Target, a flavin reductase family protein from Actinomycetes: MDSPSRRPDRTISAMPQHTPPAPVVNDPATTPSALRRHLARWPTGVAVVTTVVDGRPVGKTINSFHSTSLQPPLVGWCVDHGSSQLDDWLAADGFVVHVLSADQIPLATHFANRSADRFAGIEWTAGLDGMPLLVADVPLRLECRVRHRLPVGDHTYLVGQVVDLTAGPAIPLVLQR

Starting design, a 63-residue minibinder: ERILTISRAVFEQLKALLDSDDYDPDDDDGFGFELFFSESDGTWYLDIYSEFGSERIRVRVED

Here is the predicted structure of the unmutated complex.
Amino acid sequence: MDSPSRRPDRTISAMPQHTPPAPVVNDPATTPSALRRHLARWPTGVAVVTTVVDGRPVGKTINSFHSTSLQPPLVGWCVDHGSSQLDDWLAADGFVVHVLSADQIPLATHFANRSADRFAGIEWTAGLDGMPLLVADVPLRLECRVRHRLPVGDHTYLVGQVVDLTAGPAIPLVLQR
Amino acid sequence: ERILTISRAVFEQLKALLDSDDYDPDDDDGFGFELFFSESDGTWYLDIYSEFGSERIRVRVED
């Protein structure tokens, strides 16, 4: 995977700072696998996001959830362009974020399974716009309407406005290396 | 050292899911889970492969 790297143009610091002289070259430290390995040092939660598209429930496990704004109340996450659900998320008008606790790892596992029916055996009720609200006492649940979609590299960034919020006492699961 | 503390019931549910013939972790969403027992230290571990990282966490099961 790692190609021989050319020296980054950053090594020519005497050049004017607003003149990028060359395209970014491959650096072994920034290959996708190397970057993914080191990004694990940044602590994240784990969440399941759900939506409904053409009457079908859709759901996936993520760790890219983050806050973006308090006023308006905006949150975001990213869908991988390689995801089998990409077209569904590009069509979605909203999403529900379920931040998970350690006791809810089975739920995270279920929605990370490639199985064709991720909702088999999963109890849920219809929330905002018919989107699935998973029946679980989660630390945080946010019902959102999509406000922005932005393709960024190999992901599309989805930003939603929070229109309903439910919080509970459970402690969120934290991933960190 | 980080420890994932879960009830026996949650541990058994997780193990059943991961041991199922239907479990097929797929990196199209970048998430996968593996549960294994380390003979060398007598401890359960959970490997979590996420879209932007991976980790191994020691599991403590509470009865």

All structures and binding outcomes here were computed, and none was measured in an experiment.

The site had a largely nonpolar middle and polar edges. The target's helix from Ile105 to Ala112 met the binder's helix and its strand residues Leu4, Phe33 and Leu46, while binder Phe31 lay against target Val46 and Thr61 to Asn63. An acidic binder loop, Asp22 to Asp29, faced target Lys60, Ser83, Asn113, Arg114 and Arg118. The binder's turn around Glu51 and Phe52 reached target Arg36, Leu39 and His155, and the flanking strands met target Leu175 and Gln176.

Each mutant was made from, and compared with, the best design up to that point, called the parent.

## Mutant 1: Val10→Arg, Leu14→Trp, Phe33→Leu

These three binder residues lay along the target's helix: Val10 against Asp103 and Pro106, Leu14 against Ile105, Pro106 and Thr109, and Phe33 against Ile105, Ala108, Thr109 and Ala112. Predicted affinity decreased sharply. The mutant could not be placed reliably on the target. Enlarging two side chains while shrinking a third may have spoiled a close fit, but no single swap could be blamed.

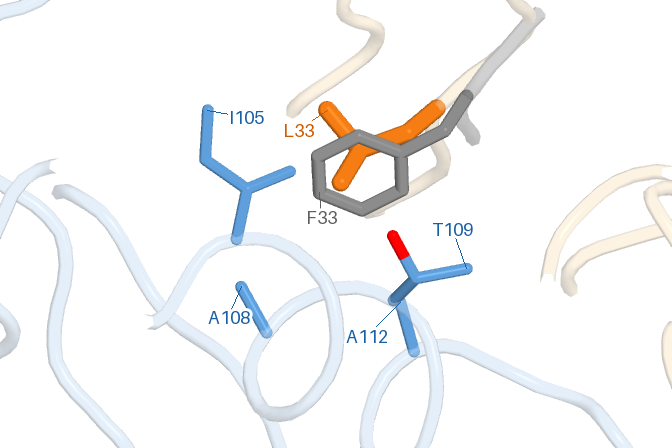
Phe33→Leu, with the old side chain in gray, the new one in orange, and target Ile105, Ala108, Thr109 and Ala112 in blue. Here and below, any dashes link polar atoms that lie close in one sampled model; only those that persist from model to model count as bonds in the text.

## Mutant 2: Val10→Asp, Phe52→Ser

Val10 touched target Asp103 and Pro106, and Phe52 rested on target Leu39, Ser64 and His155. The modelled interaction got weaker, and the binder's position became uncertain. A carboxylate beside target Asp103 could have been repelled, and serine offered less surface than the ring, though the two effects were not separated.

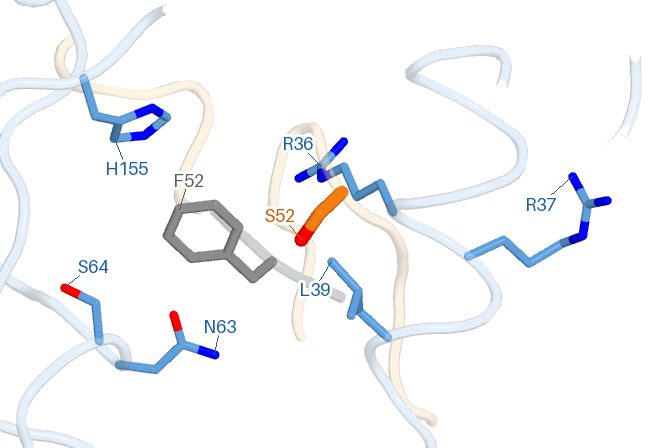
Phe52→Ser, overlaid on the parent's pose, near target Leu39, Ser64 and His155.

## Mutant 3: Tyr23→Phe

In the binder's acidic loop, Tyr23 leaned on target Thr109 and Asn113. Removing its hydroxyl brought a predicted loss and left no trustworthy model of the complex. The polar group may have suited these neighbours, but it had shown no hydrogen bond to the target, so the contacts did not explain the result.

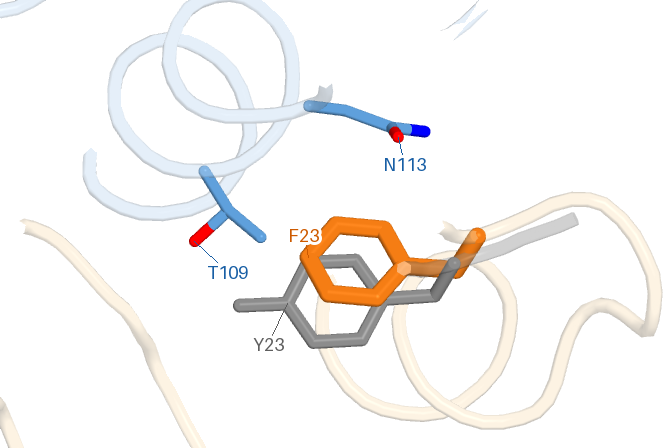
Tyr23→Phe beside target Thr109 and Asn113.

## Mutant 4: Phe52→Asn

This swap put a small amide in place of the ring that touched target Leu39, Ser64 and His155. Predicted affinity was essentially unchanged, and the parent stayed. Asn52 touched target Leu39 and Ala40 and made a backbone hydrogen bond with the latter, while binder Ser50 lost its bond to target Arg36. An aromatic ring appeared dispensable here.

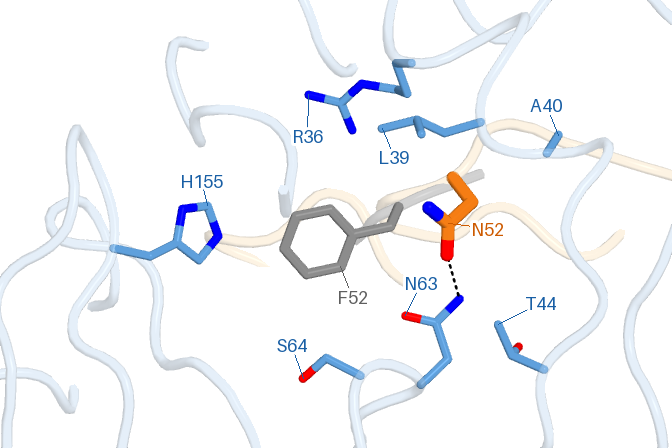
Phe52→Asn among target Arg36, Leu39, Ala40 and His155.

## Mutant 5: Ile6→Tyr, Leu46→Phe

Ile6 only grazed target Ala102 and Asp103, whereas Leu46 sat against target Ile105. The result was a large predicted loss, with no dependable placement of the binder. Either aromatic ring might have crowded the interface or disturbed the binder's own sheet.

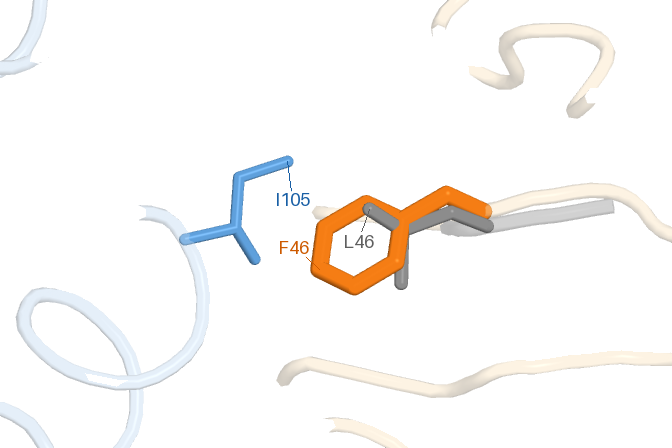
Leu46→Phe, superimposed on the parent's pose, next to target Ile105.

## Mutant 6: Arg2→Gln, Thr5→Asn, Leu18→Asn

Arg2 hydrogen-bonded to the backbone of target Val174 and Gln176, Thr5 brushed target Asp103, and Leu18 touched target Thr109. The modelled interaction held about level, and the swaps were not kept. Gln2 retained only the Val174 bond, and neither asparagine found a steady partner. Binder Asp24 and Phe33 also let go of target Asn113 and Ala112, respectively, suggesting some slack in these contacts.

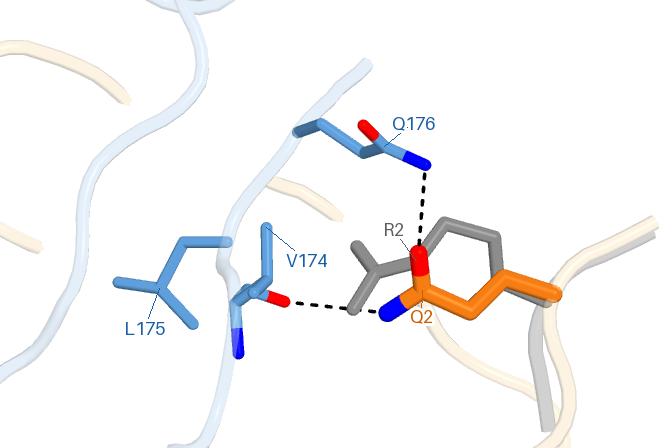
Arg2→Gln alongside target Val174, Leu175 and Gln176.

## Mutant 7: Gln13→Ile, Glu51→His, Ser54→Glu

Gln13 lay on target Pro106, Glu51 hydrogen-bonded to target Arg36 and His155 close to Asp80, and Ser54 skimmed target Ala40 and Arg177. Together the swaps decreased predicted affinity. The complex was too uncertain to show why. Any benefit from removing a negative charge near target Asp80 was apparently outweighed.

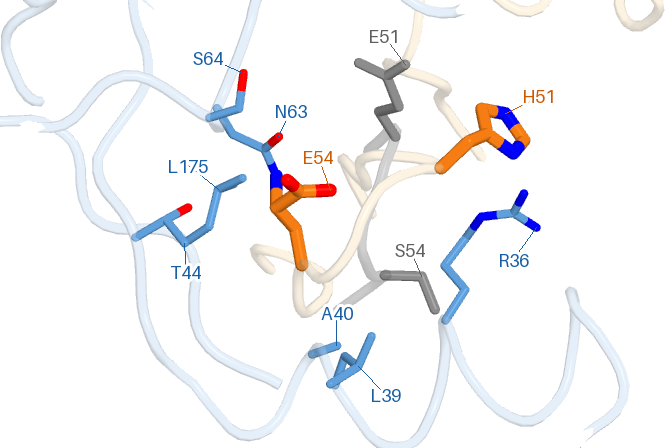
Glu51→His and Ser54→Glu with target Arg36, Leu39, Ala40 and Asn63.

## Mutant 8: Ser54→Asp

Ser54, on the binder's fourth strand, had only glancing contact with target Ala40 and Arg177. Predicted affinity increased, and this mutant became the parent. Asp54 formed a salt bridge with target Arg36 and a backbone hydrogen bond to target Arg177. Pairing an underused position with a positive charge was the likely reason, although the acidic loop also shifted, gaining backbone bonds to target Arg114.

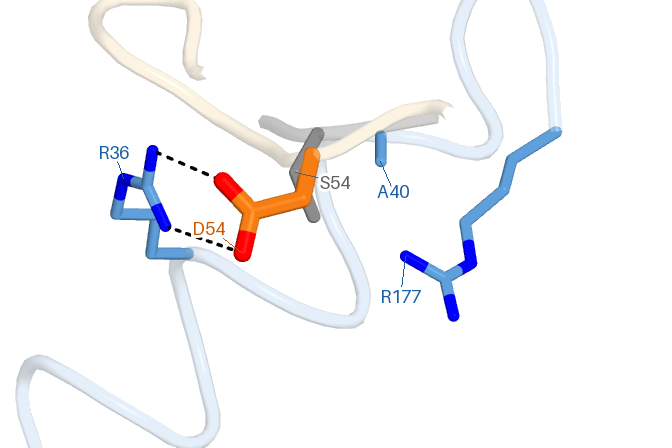
Ser54→Asp with target Arg36, Ala40 and Arg177.

## Mutant 9: Phe31→Met

Phe31 covered target Val46, Thr61, Ile62 and Asn63. There was no clear predicted gain or loss, so the parent was retained. Met31 kept all those partners except Val46, while binder Phe33 slipped off target Ile105. A flexible nonpolar chain seemed an adequate substitute for the ring.

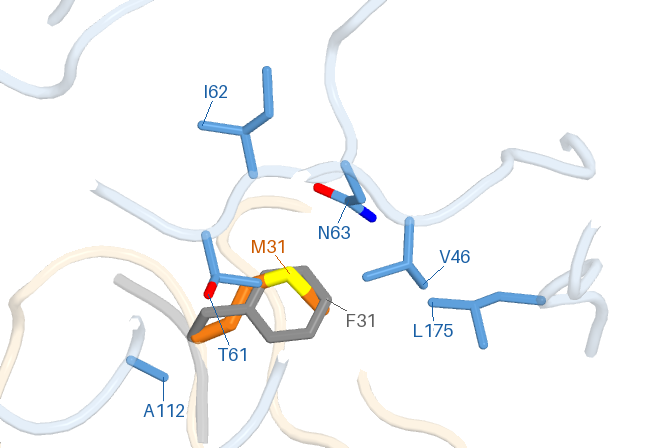
Phe31→Met against target Val46, Thr61, Ile62 and Asn63.

## Mutant 10: Gln13→Glu, Leu17→Ile, Glu51→Asp

Gln13 and Leu17 both touched target Pro106, and Leu17 also reached target His110. Glu51 bonded through its backbone to target Arg36 and sat near target Asp80. The modelled interaction got stronger, and all three swaps were carried forward.

The two helix positions kept their partners. Asp51 added close contact and a hydrogen bond with target His155, and binder Asp29 gained a bond to target Ser84. The shorter acid may have fitted better despite the like charge nearby, but it was never tested alone.

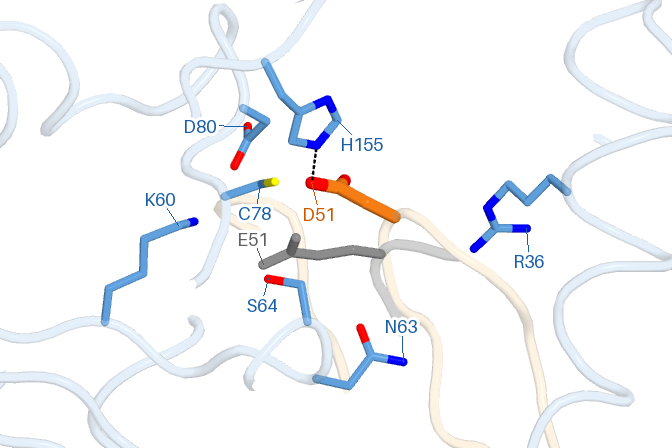
Glu51→Asp near target Arg36, Asp80 and His155.

## Mutant 11: Leu14→His, Ile48→Leu, Glu55→Lys

Leu14 contacted target Ile105 and Pro106, Ile48 met target Leu175, and Glu55 lay along target Leu175 and Gln176. This combination produced a predicted loss. Yet His14 hydrogen-bonded to target Thr109, Lys55 bonded to the backbone of target Trp42, and Leu48 kept its partner. Elsewhere, binder Phe33 lost target Ala112 and binder Leu46 lost target Ile105, so the new polar bonds perhaps failed to repay looser nonpolar packing.

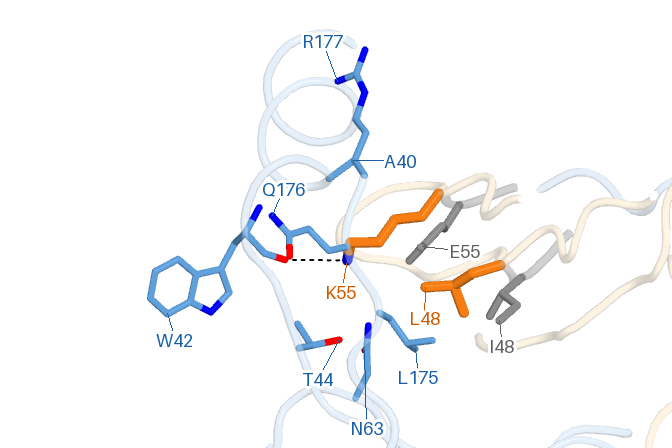
Glu55→Lys and Ile48→Leu with target Ala40, Trp42, Leu175 and Gln176.

## Mutant 12: Asp29→Tyr, Gly32→Glu, Glu55→His

Asp29 made salt bridges with target Lys60 and Arg118 and hydrogen bonds with target Ser83 and Ser84. Gly32 scarcely reached target Arg6, and Glu55 bonded to the backbone of target Gln176. The modelled interaction became much weaker, and no credible binding geometry emerged. Losing the Asp29 network was a plausible cause, though adding a side chain at Gly32 or a histidine at 55 could have contributed.

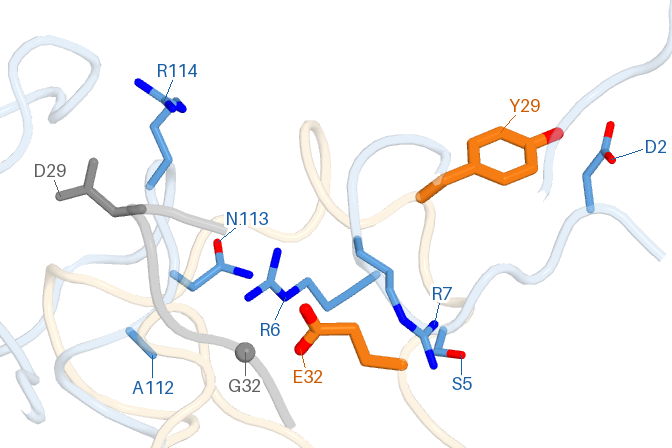
Asp29→Tyr and Gly32→Glu, overlaid on the parent's pose, with target Arg6, Ala112, Asn113 and Arg114.

## Mutant 13: Glu55→Ser

Here Glu55, which rested on target Leu175 and Gln176, was changed alone. Predicted affinity hardly moved, and the parent stood. Ser55 made only faint contact with those residues and lacked the bond to the Gln176 backbone, implying that the glutamate had contributed little overall.

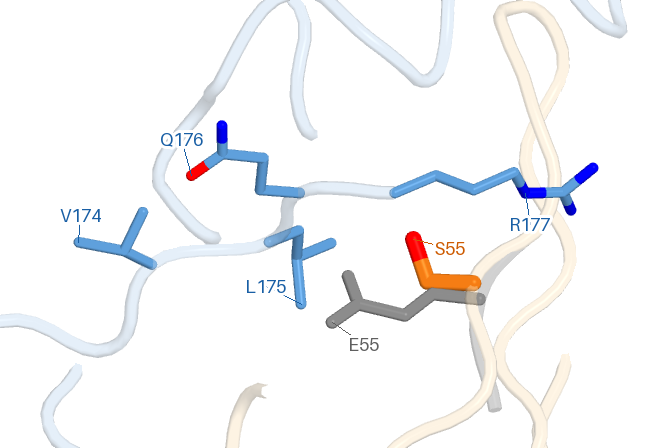
Glu55→Ser beside target Val174 to Arg177.

## Mutant 14: Leu4→Phe

Leu4, on the binder's first strand, nestled against target Ala102 and Ile105. With phenylalanine, predicted affinity decreased. The ring kept Ile105 but traded Ala102 for target Leu173, and binder Asp29 lost its bond to target Ser84. That bond had also vanished without cost in mutant 13, so a poorer fit of the ring seemed the likelier reason.

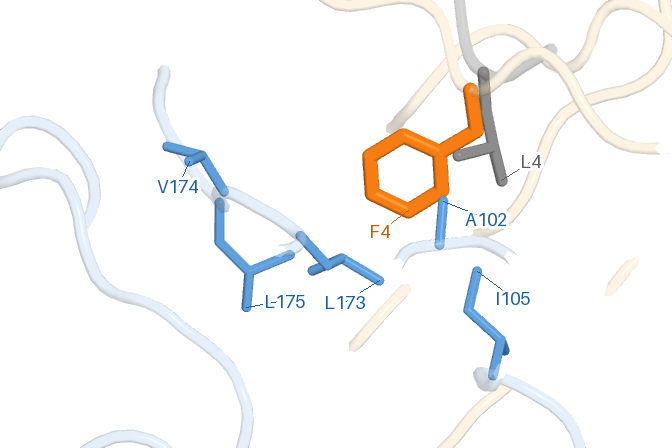
Leu4→Phe among target Ala102, Ile105 and Leu173.

## Mutant 15: Phe31→Met, Glu55→Ser

Two earlier swaps were combined, replacing the ring on target Val46 and Thr61 to Asn63 and the acid on target Leu175 and Gln176. The pair gave a predicted gain, and both entered the parent.

Met31 and Ser55 made the same contacts as when tried singly, while binder Phe33 exchanged target Ile105 for Thr61. These changes offered no clear explanation. Each swap had been neutral alone, although Met31 had been tested on an earlier parent, so the benefit may have depended on the pairing or on that change of background.

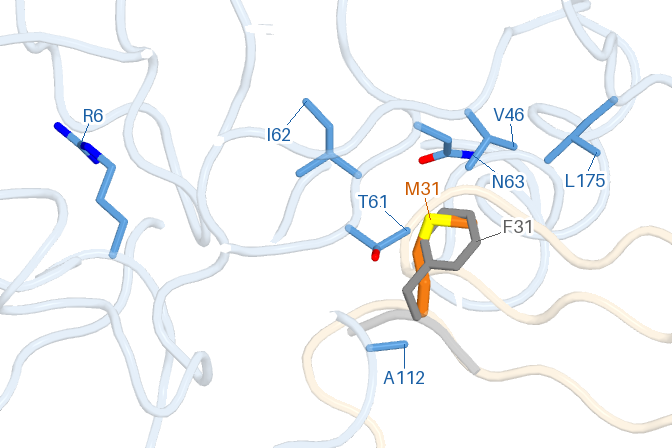
Phe31→Met with target Val46, Thr61, Ile62, Asn63 and Ala112.

## Mutant 16: Ile57→Phe

Ile57, on the binder's fourth strand, only just reached target Leu175. The swap strengthened the modelled interaction and was kept. Phe57 lay against target Leu173 and Leu175, binder Ser55 settled onto Leu175, and binder Phe33 regained target Ile105. The larger side chain probably covered a nonpolar patch that isoleucine had been too short to use.

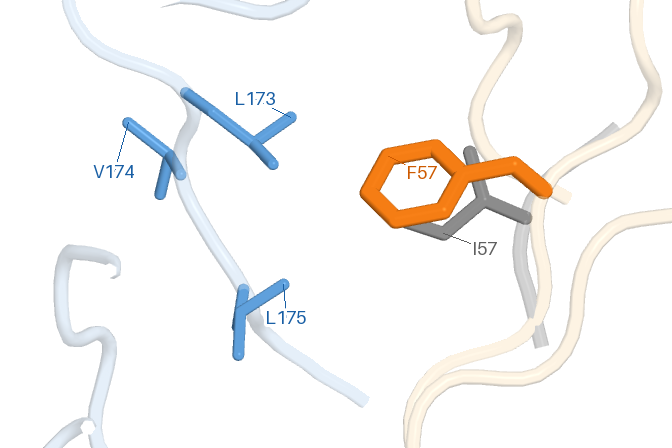
Ile57→Phe beside target Leu173, Val174 and Leu175.

## Mutant 17: Asp28→Ser

Asp28 hydrogen-bonded through its backbone to target Arg114. Predicted affinity stayed about the same, and the swap was not adopted. Ser28 made only light contact with target Ala112 to Arg114, which suggested that this loop position did not need a charge.

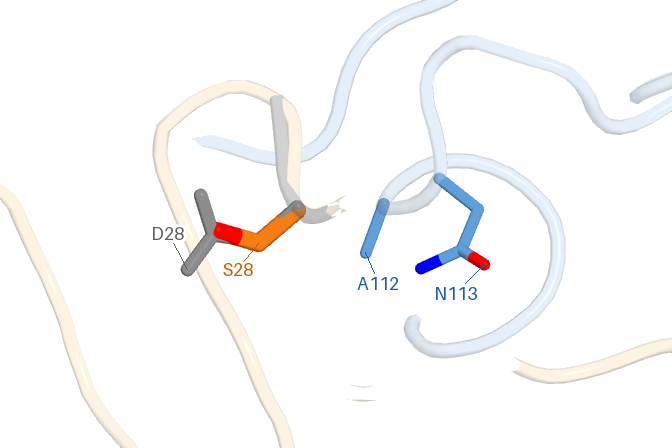
Asp28→Ser near target Ala112 and Asn113.

## The resulting design

Mutant 16 was the best design overall: ERILTISRAVFEELKAILDSDDYDPDDDDGMGFELFFSESDGTWYLDIYSDFGDSRFRVRVED

It carried Gln13→Glu, Leu17→Ile, Phe31→Met, Glu51→Asp, Ser54→Asp, Glu55→Ser and Ile57→Phe. Together they gave a large predicted gain over the start and a confidently modelled interface.

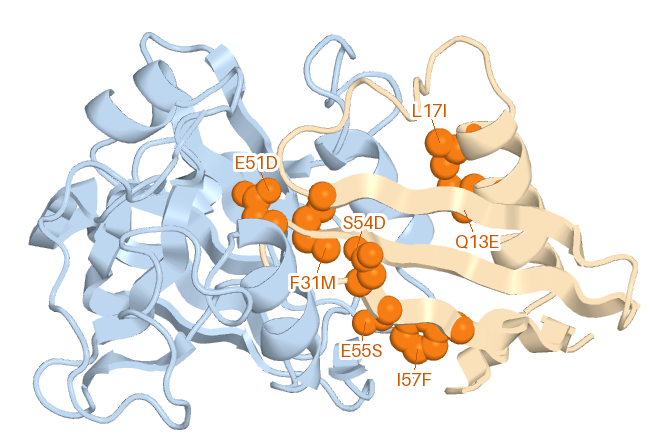
The final complex, with the target in pale blue, the binder in pale orange and the side chains changed from the start as orange spheres.

## What this target wants

The predictions favored a closely fitted nonpolar surface against target Ile105, Pro106 and Thr109, supplied by binder Leu4, Val10, Leu14, Ile17, Phe33 and Leu46, with methionine or phenylalanine at binder position 31 over target Thr61 to Asn63. The clearest individual preferences were aspartate at 54, opposite target Arg36, and phenylalanine at 57, over target Leu173 and Leu175. The favored designs also kept binder Asp29 between target Lys60 and Arg118, and an acid at 51 near target His155. Binder positions 28 and 55 tolerated serine, and 52 tolerated asparagine.

The predictions argued against phenylalanine at binder positions 4 and 23. Less certainly, because the swaps came in groups, they disfavored charge at 10, rings at 6, 14 or 46, a smaller residue at 33, and replacing Asp29 or Gly32. Extra bulk brought a predicted gain where a nonpolar patch lay just beyond reach, but accompanied predicted losses around the already covered target helix.